User: The target is a DUF3227 domain-containing protein from unclassified Nitrososphaerota.

Target sequence: MRLSKDVDASRDIIASLEKHGFNKVRKGLVSVAIEKALLDIGNGPYDKVVEELHKRYNCYLTDCYEHPEYLKQILEELFGSSHKVIIYAIQKTLKEFSGQEQIARFLQLISK

Starting nanobody binder, numbered sequentially along the chain: EVQLVESGGGVVQPGRSLRLSCAASGFSVSDDLMHWVRQAPGKGLEWIGNIFRNGATGYNPSLKSLVTISRDDSTNTLYLQMNSLRAEDTAIYYCAKGVGFGPDPSLLRYLDYWGKGTLVTVSS

Structure prediction before any mutation:
């Protein structure tokens, strides 16, 4: 039991480190997908979204992974019903990673 | 059944001002990103500017001092005010709805609803 307890503690630490490392990767993937979707429709759309994230939430594109609601609110506020084109572009870029629960959840939350 | 109908075009002397209107139906102009675009004879499409849903405006840097975009939510109408008109401002003027914008004409492919246009001729 003591050796099993020490092994359990080590597994918990390893799992936490793996989870933290994967979150950094997912945060980067989401940021790149948003950036690509916006830059594909112009520097104007990109700059405006970045400006609104900073002004309203004091944050950056990378923070949208943990705050999908910020991105969704800004896209709706700026682009109205046409914001769905941007959502679809993000979904297309992240499609191959949507097997990961966290990416799938991000995509669900920005699509609502 | 989104429809956009531009009006206010015609012949105008150089140096004068002109206001164009775009009457929208099937949606509210205050709910979407709206644009003005023009096409001079024998030339490609040129993005003029936009108004975001929140009322902020953006302009093609080459035209920024000459144009102002506004809207009237109560009449569901988008406006383009043009000042100090020149012969080179002769064009068909369109209003459009969509997400893409900027000086690069290829970005106009992201505008999915267009009016039929109104012709402005600047001539002495």
């Amino acid at each position: 039991m003591r050796l099993s307890k020490d092994v359990d503690a080590s597994r918990d630490i390893i799992a936490s480190l793996e989870k933290h490392g994967f979150n950094k990767v997912r945060k980067g993937l989401v940021s790149v997908a948003i950036e690509k979707a916006l830059l594909d429709i112009g520097n104007g759309p990109y700059d405006k979204v970045v400006e609104e994230l900073h002004k309203r939430y004091n944050c950056y594109l990378t923070d949208c992974y943990e705050h999908p609601e910020y991105l969704k609110q800004i896209l709706e506020e700026l682009f109205g019903s046409s914001h769905k084109v941007i959502i679809y572009a993000i979904q297309k870029t992240l499609k191959e990673f949507s097997g990961q629960e966290q990416i799938a959840r991000f995509l669900q939350l920005i699509s609502k | 059944e989104v429809q956009l109908v531009e009006s206010g075009g015609g012949v105008v002397q150089p140096g004068r001002s002109l206001r164009l209107s775009c009457a929208a139906s099937g949606f509210s102009v205050s709910d979407d990103l709206m644009h003005w675009v023009r096409q001079a004879p024998g030339k490609g499409l040129e993005w003029i500017g936009n108004i975001f849903r929140n009322g902020a405006t953006g302009y093609n840097p080459s035209l920024k001092s000459l144009v102002t975009i506004s809207r009237d939510d109560s009449t569901n109408t988008l406006y383009l005010q043009m000042n100090s008109l020149r012969a080179e401002d002769t064009a068909i003027y369109y209003c459009a709805k969509g997400v893409g914008f900027g000086p690069d004409p290829s970005l106009l492919r992201y505008l999915d609803y267009w009016g039929k246009g109104t012709l402005v001729t600047v001539s002495s």

Advisor: All structures and outcomes here are computed predictions, not laboratory measurements.

User: The first variant changes binder R to E at position 53 and G to E at position 98. R53, in CDR2, hydrogen-bonds to the backbone of target E76 and L78 and contacts E77 and G80; G98, in CDR3, grazes target S82. Which direction does binding move?

Advisor: Sharply downward, by prediction, so the starting design remains the parent. No reliable binding arrangement emerges. Repulsion from target E76 and E77 or crowding at binder position 98 could be responsible.

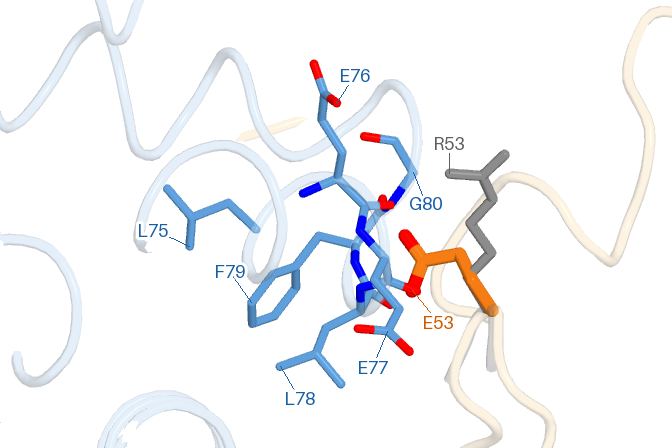
R to E at position 53, overlaid on the parent's pose near target E76 to G80, with the old side chain gray, the new orange and target residues blue. Throughout, dashed lines are the polar contacts of just the one model drawn; the text goes by what most predictions agree on, which may be fewer bonds.

User: Binder F52, in CDR2, rests against target K48 and L78. How does F to E at position 52 compare with the parent?

Advisor: It is predicted to bind much more weakly, and its placement is uncertain. Despite the lysine's positive charge, this patch probably needs a broad, greasy side chain.

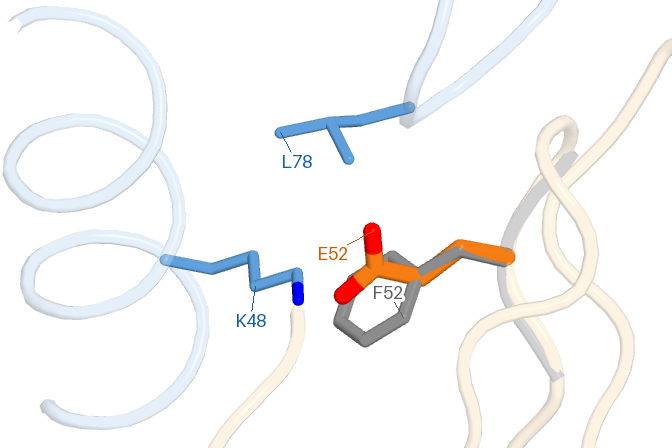
F to E at position 52, overlaid on the parent's pose beside target K48 and L78.

User: Binder L33, in CDR1, touches target F79. Y110, in CDR3, contacts target D40 and I41 and hydrogen-bonds to D40's backbone. Does L to H at position 33 with Y to N at position 110 bind more tightly?

Advisor: No, predicted binding is weaker, with no dependable new contacts to inspect. Both changes may sacrifice hydrophobic packing.

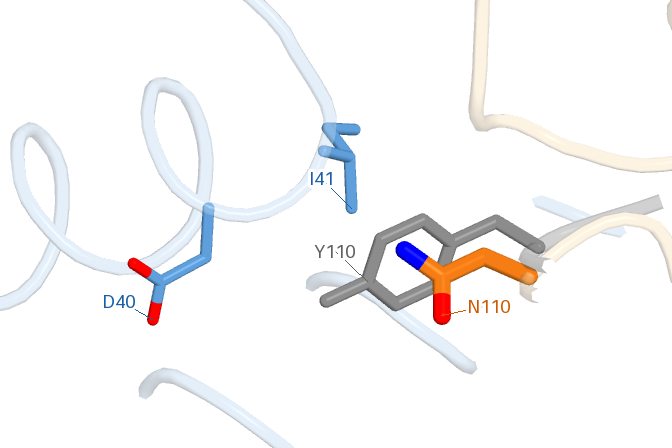
Y to N at position 110, with target D40 and I41.

User: Binder D32, in CDR1, hydrogen-bonds to target S81 and the S82 backbone. Is D to F at position 32 an improvement when paired with F to M at position 52, beside target K48 and L78?

Advisor: No, it's a large predicted step backward, and the complex is poorly defined. Losing either the serine hydrogen bonds or the ring at 52 could explain it.

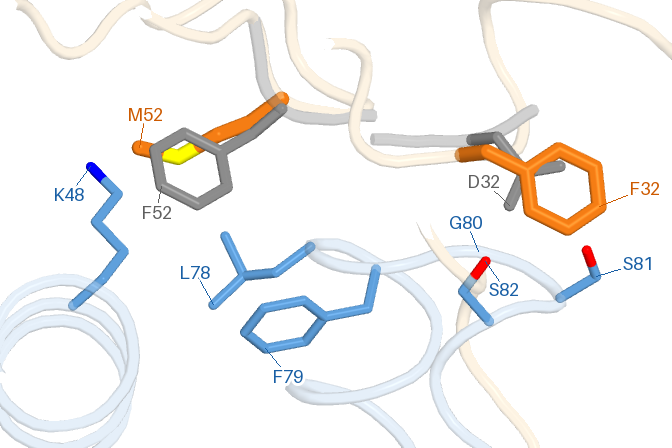
D to F at position 32 and F to M at position 52, overlaid on the parent's pose near target K48, L78, S81 and S82.

User: Binder V99, in CDR3, nestles among target I41, F79, S82 and V85, sharing F79 with binder L33. How do L to T at position 33 and V to L at position 99 change affinity?

Advisor: They are expected to lower it. The geometry is unresolved, but threonine may be too polar, or leucine too long.

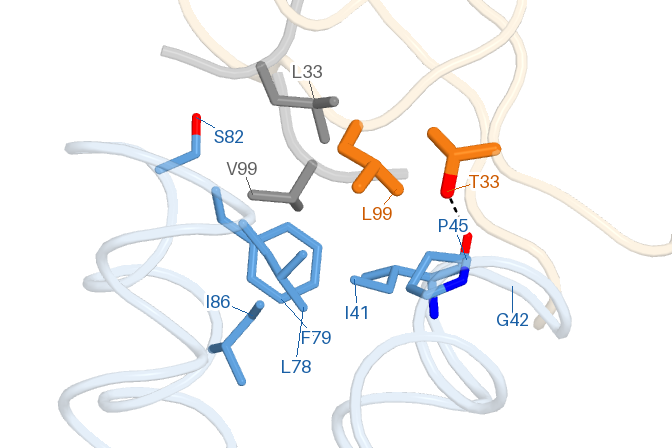
L to T at position 33 and V to L at position 99, near target I41, F79 and S82.

User: Binder R53 lies along target E76 to G80, and L107, in CDR3, touches target I41 and G42. Where does binding move with R to K at position 53 and L to G at position 107?

Advisor: It stays about flat in the prediction, so neither change is kept. K53 retains the backbone bond to target L78 and contact with G80, while G107 only brushes target I41. Binder F101 gains target F79 but loses its backbone bond to I41, and binder N54 stops packing against target E77. Neither replaced side chain seems essential.

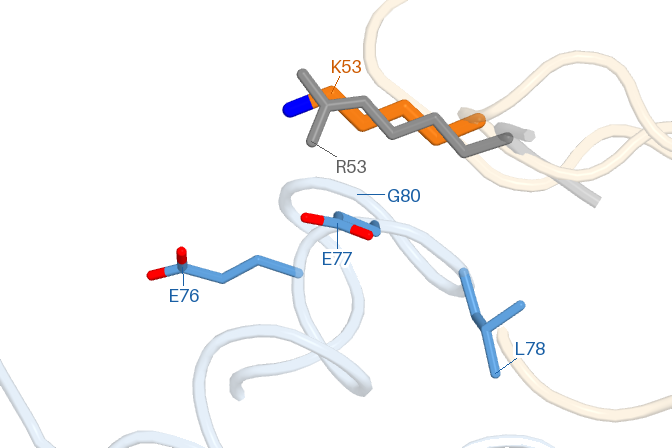
R to K at position 53, with target E76, E77, L78 and G80.

User: Binder D31, in CDR1, just skims target G80 and S81. Describe how D to T at position 31 binds.

Advisor: More weakly than the parent, as modelled. T31 makes similarly faint contact, but binder D32 and N54 lose their bonds to the backbone of target S82 and E77, respectively, and binder R53 loses packing against target L78. Aspartate may help position the surrounding loops.

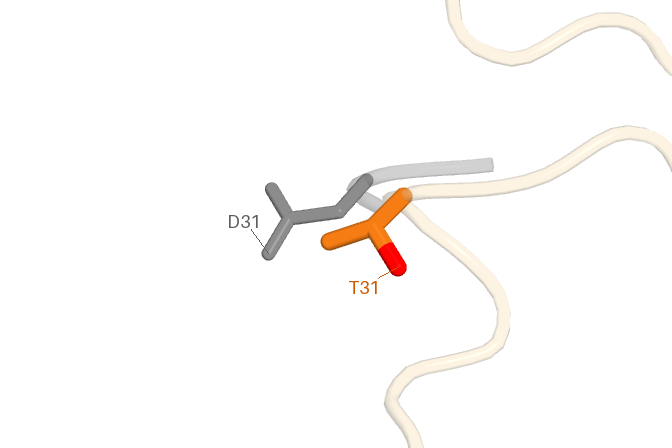
D to T at position 31, with no target residue close enough to draw.

User: Binder V99 sits against target I41, F79, S82 and V85, while its neighbor G100 grazes I41. Does V to G at position 99 with G to W at position 100 bind more tightly?

Advisor: No, computed binding is far weaker, without a trustworthy fit. Removing valine may leave a hydrophobic hollow, and tryptophan may distort the loop.

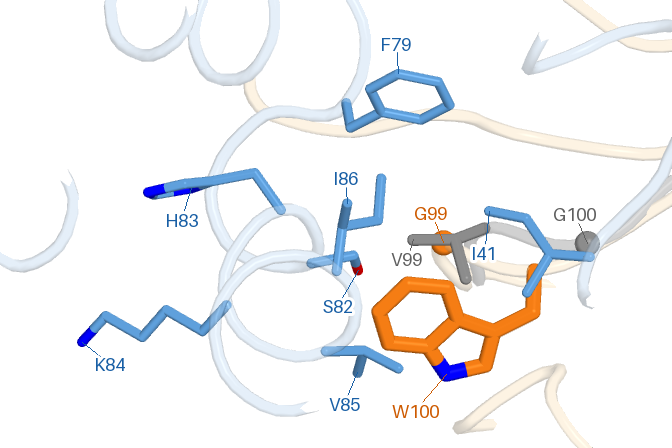
V to G at position 99 and G to W at position 100, overlaid on the parent's pose near target I41, F79 and V85.

User: Is G to D at position 98, where the binder lightly touches target S82, an improvement?

Advisor: No, it's a predicted step backward, and the binder cannot be placed reliably. This spot may lack room for a side chain or tolerate negative charge poorly.

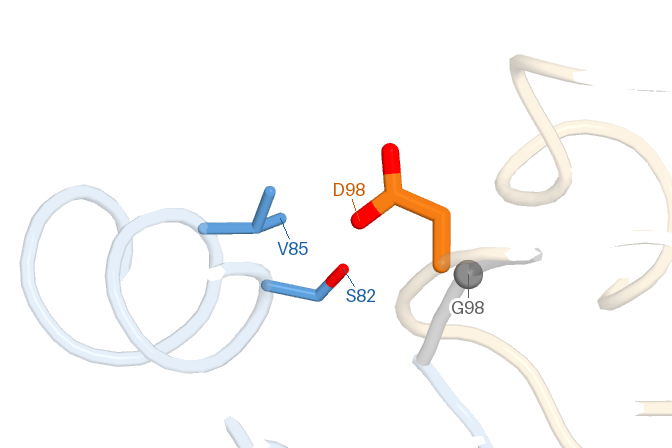
G to D at position 98, overlaid on the parent's pose near target S82 and V85.

User: Binder Y110 leans on target D40 and I41 and bonds to D40's backbone. How does Y to F at position 110 change affinity?

Advisor: Predicted affinity is essentially unchanged, and the parent stays. F110 keeps the packing without the hydrogen bond, suggesting that the hydroxyl adds little.

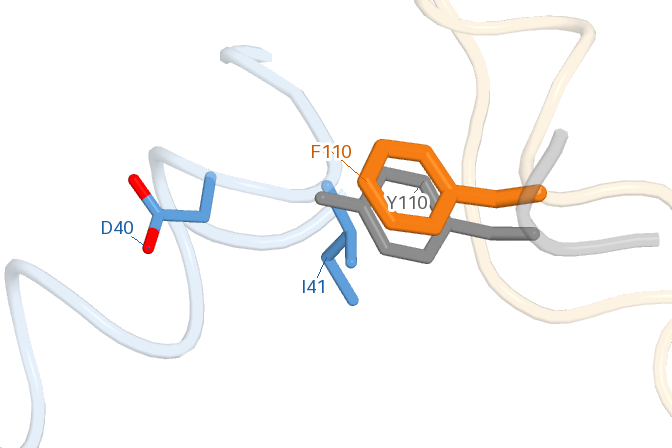
Y to F at position 110, with target D40 and I41.

User: Binder F52 covers target K48 and L78, and R53 bonds to the target backbone alongside. Which way does binding go with F to G at position 52 and R to H at position 53?

Advisor: Steeply downward in the prediction, leaving no credible arrangement. Stripping away the ring at 52 is a likely cause, though histidine may contribute.

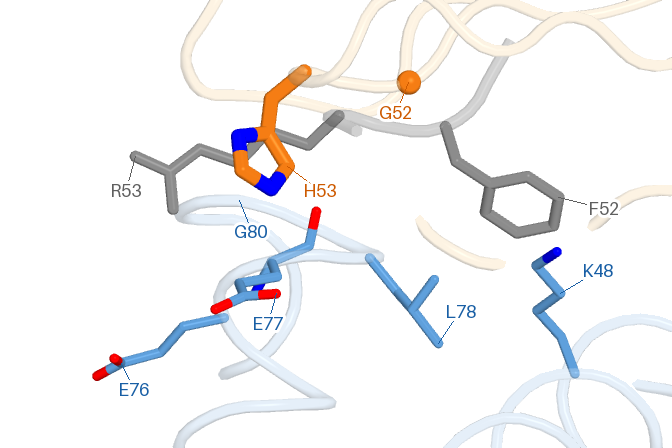
F to G at position 52 and R to H at position 53, near target K48, E77 and L78.

User: Starting from those same contacts, how does F to Y at position 52 with R to A at position 53 compare?

Advisor: It is predicted to bind more tightly and becomes the parent. Y52 still covers target K48 and L78, while A53 keeps only the backbone bond to L78. Binder D32 loses its bond to target S82's backbone. The contacts don't explain the gain, though retaining a ring while shedding a flexible side chain may help.

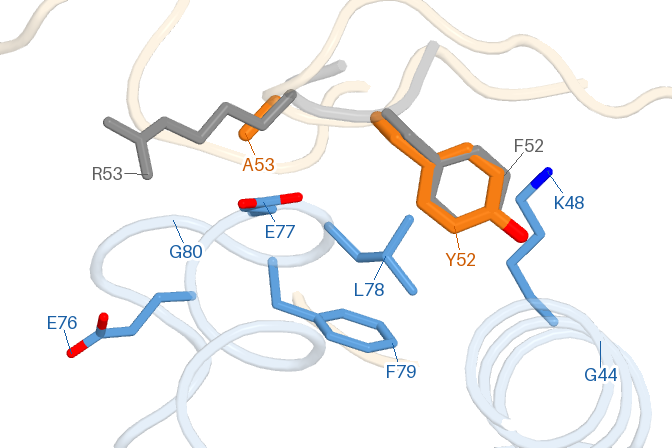
F to Y at position 52 and R to A at position 53, near target K48, E77 and L78.

User: Binder Y52 now meets target K48 and L78, and A53 bonds to L78. Does Y to H at position 52 with A to V at position 53 tighten binding?

Advisor: No, modelled binding is much weaker, and the contacts are uncertain. Histidine may be too small and polar, or branched valine may disturb the backbone pairing.

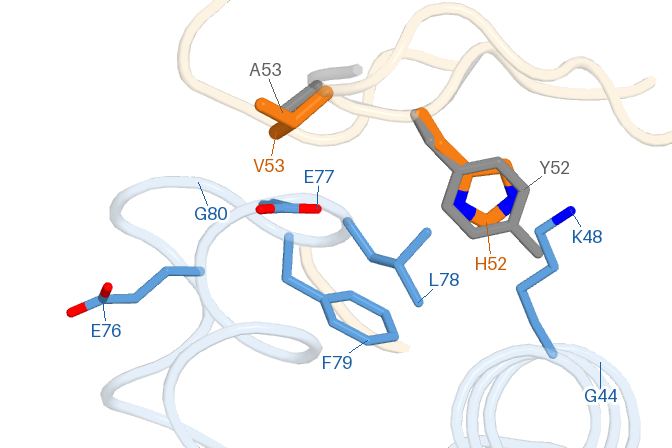
Y to H at position 52 and A to V at position 53, overlaid on the parent's pose near target K48, E77 and L78.

User: Binder L33 touches target F79, near Y52's patch on target K48 and L78. Is L to V at position 33 with Y to W at position 52 an improvement?

Advisor: Yes, a predicted improvement, and both changes carry forward. V33 keeps target F79, while W52 spreads across target G44, P45, K48, L78 and F79. Binder D31 gains hydrogen bonds to target S81, though binder V99 loses a contact with target I86. The larger ring probably buries more surface, perhaps with valine making room, but their effects aren't separated.

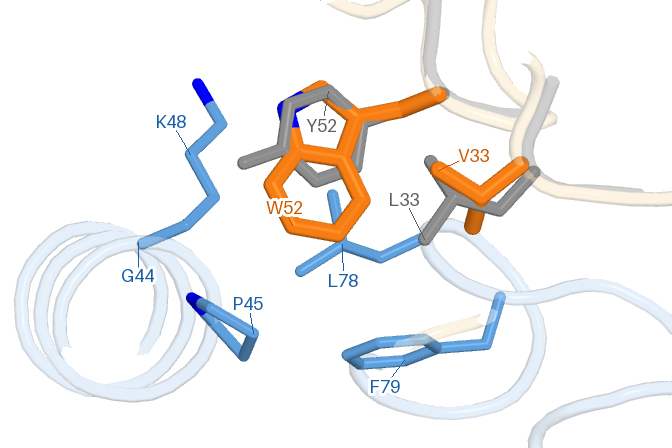
L to V at position 33 and Y to W at position 52, with target G44, P45, K48, L78 and F79.

User: In this parent, binder D32 hydrogen-bonds to target S82. What does D to W at position 32 do to affinity?

Advisor: It is expected to lower it greatly, with no convincing complex. A bulky ring probably cannot replace a small hydrogen-bond acceptor here, consistent with the earlier variant containing F32.

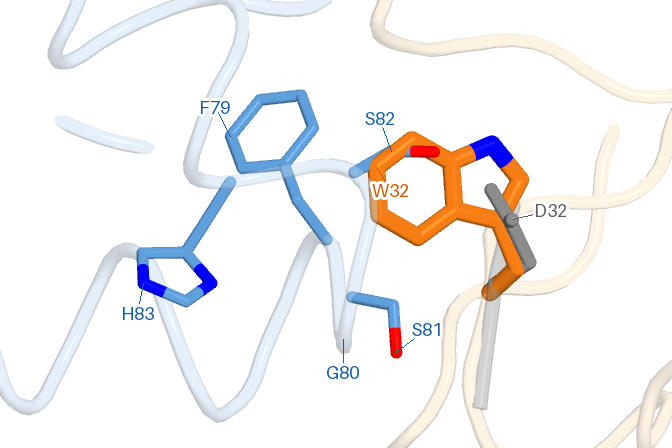
D to W at position 32, overlaid on the parent's pose near target F79 to H83.

User: Binder Y110 still contacts target I41 and D40, bonding to the latter's backbone. Which direction does binding move with Y to K at position 110?

Advisor: Upward, by prediction, so the change is kept. K110 only brushes target D40, and binder L107 loses target G42, so the contacts don't account for the gain. Longer-range attraction between lysine and the acidic D40 is one possibility.

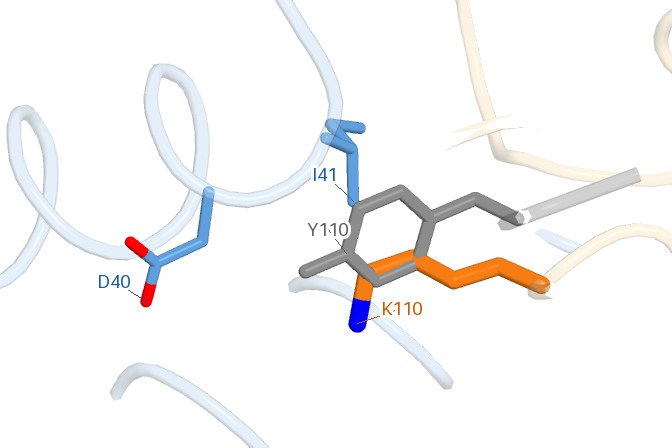
Y to K at position 110, with target D40 and I41.

User: Which design is best overall?

Advisor: The one carrying V33, W52, A53 and K110. It is predicted to bind far better than the start, with a confidently modelled interface.

Its sequence: EVQLVESGGGVVQPGRSLRLSCAASGFSVSDDVMHWVRQAPGKGLEWIGNIWANGATGYNPSLKSLVTISRDDSTNTLYLQMNSLRAEDTAIYYCAKGVGFGPDPSLLRKLDYWGKGTLVTVSS

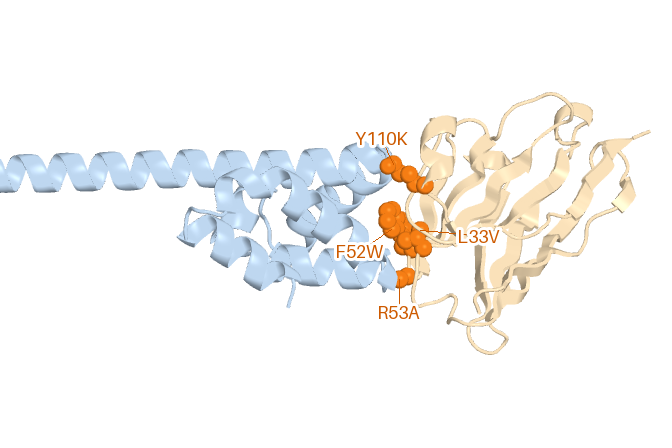
The whole final complex, with the target pale blue, the binder pale orange and side chains differing from the start as orange spheres.

User: What does this target want from a binder?

Advisor: The predictions favor a hydrophobic center: a large aromatic at binder position 52 over target P45, K48, L78 and F79, compact nonpolar residues at 33 and 99 against target F79, and F101 against target I41, P45 and F79.

Around it, they favor binder aspartates at 31 and 32 for bonding to target S81 and S82, and backbone pairing from binder 53, 54 and 101 to target L78, E77 and I41, respectively. Alanine suffices at 53, and lysine is preferred to tyrosine at 110, near target D40.

They argue against threonine at binder position 31, bulky rings at 32, and acids at 52 or 98. Smaller side chains at 52, polar ones at 33 and replacements for V99 also look risky, though that evidence comes from paired changes.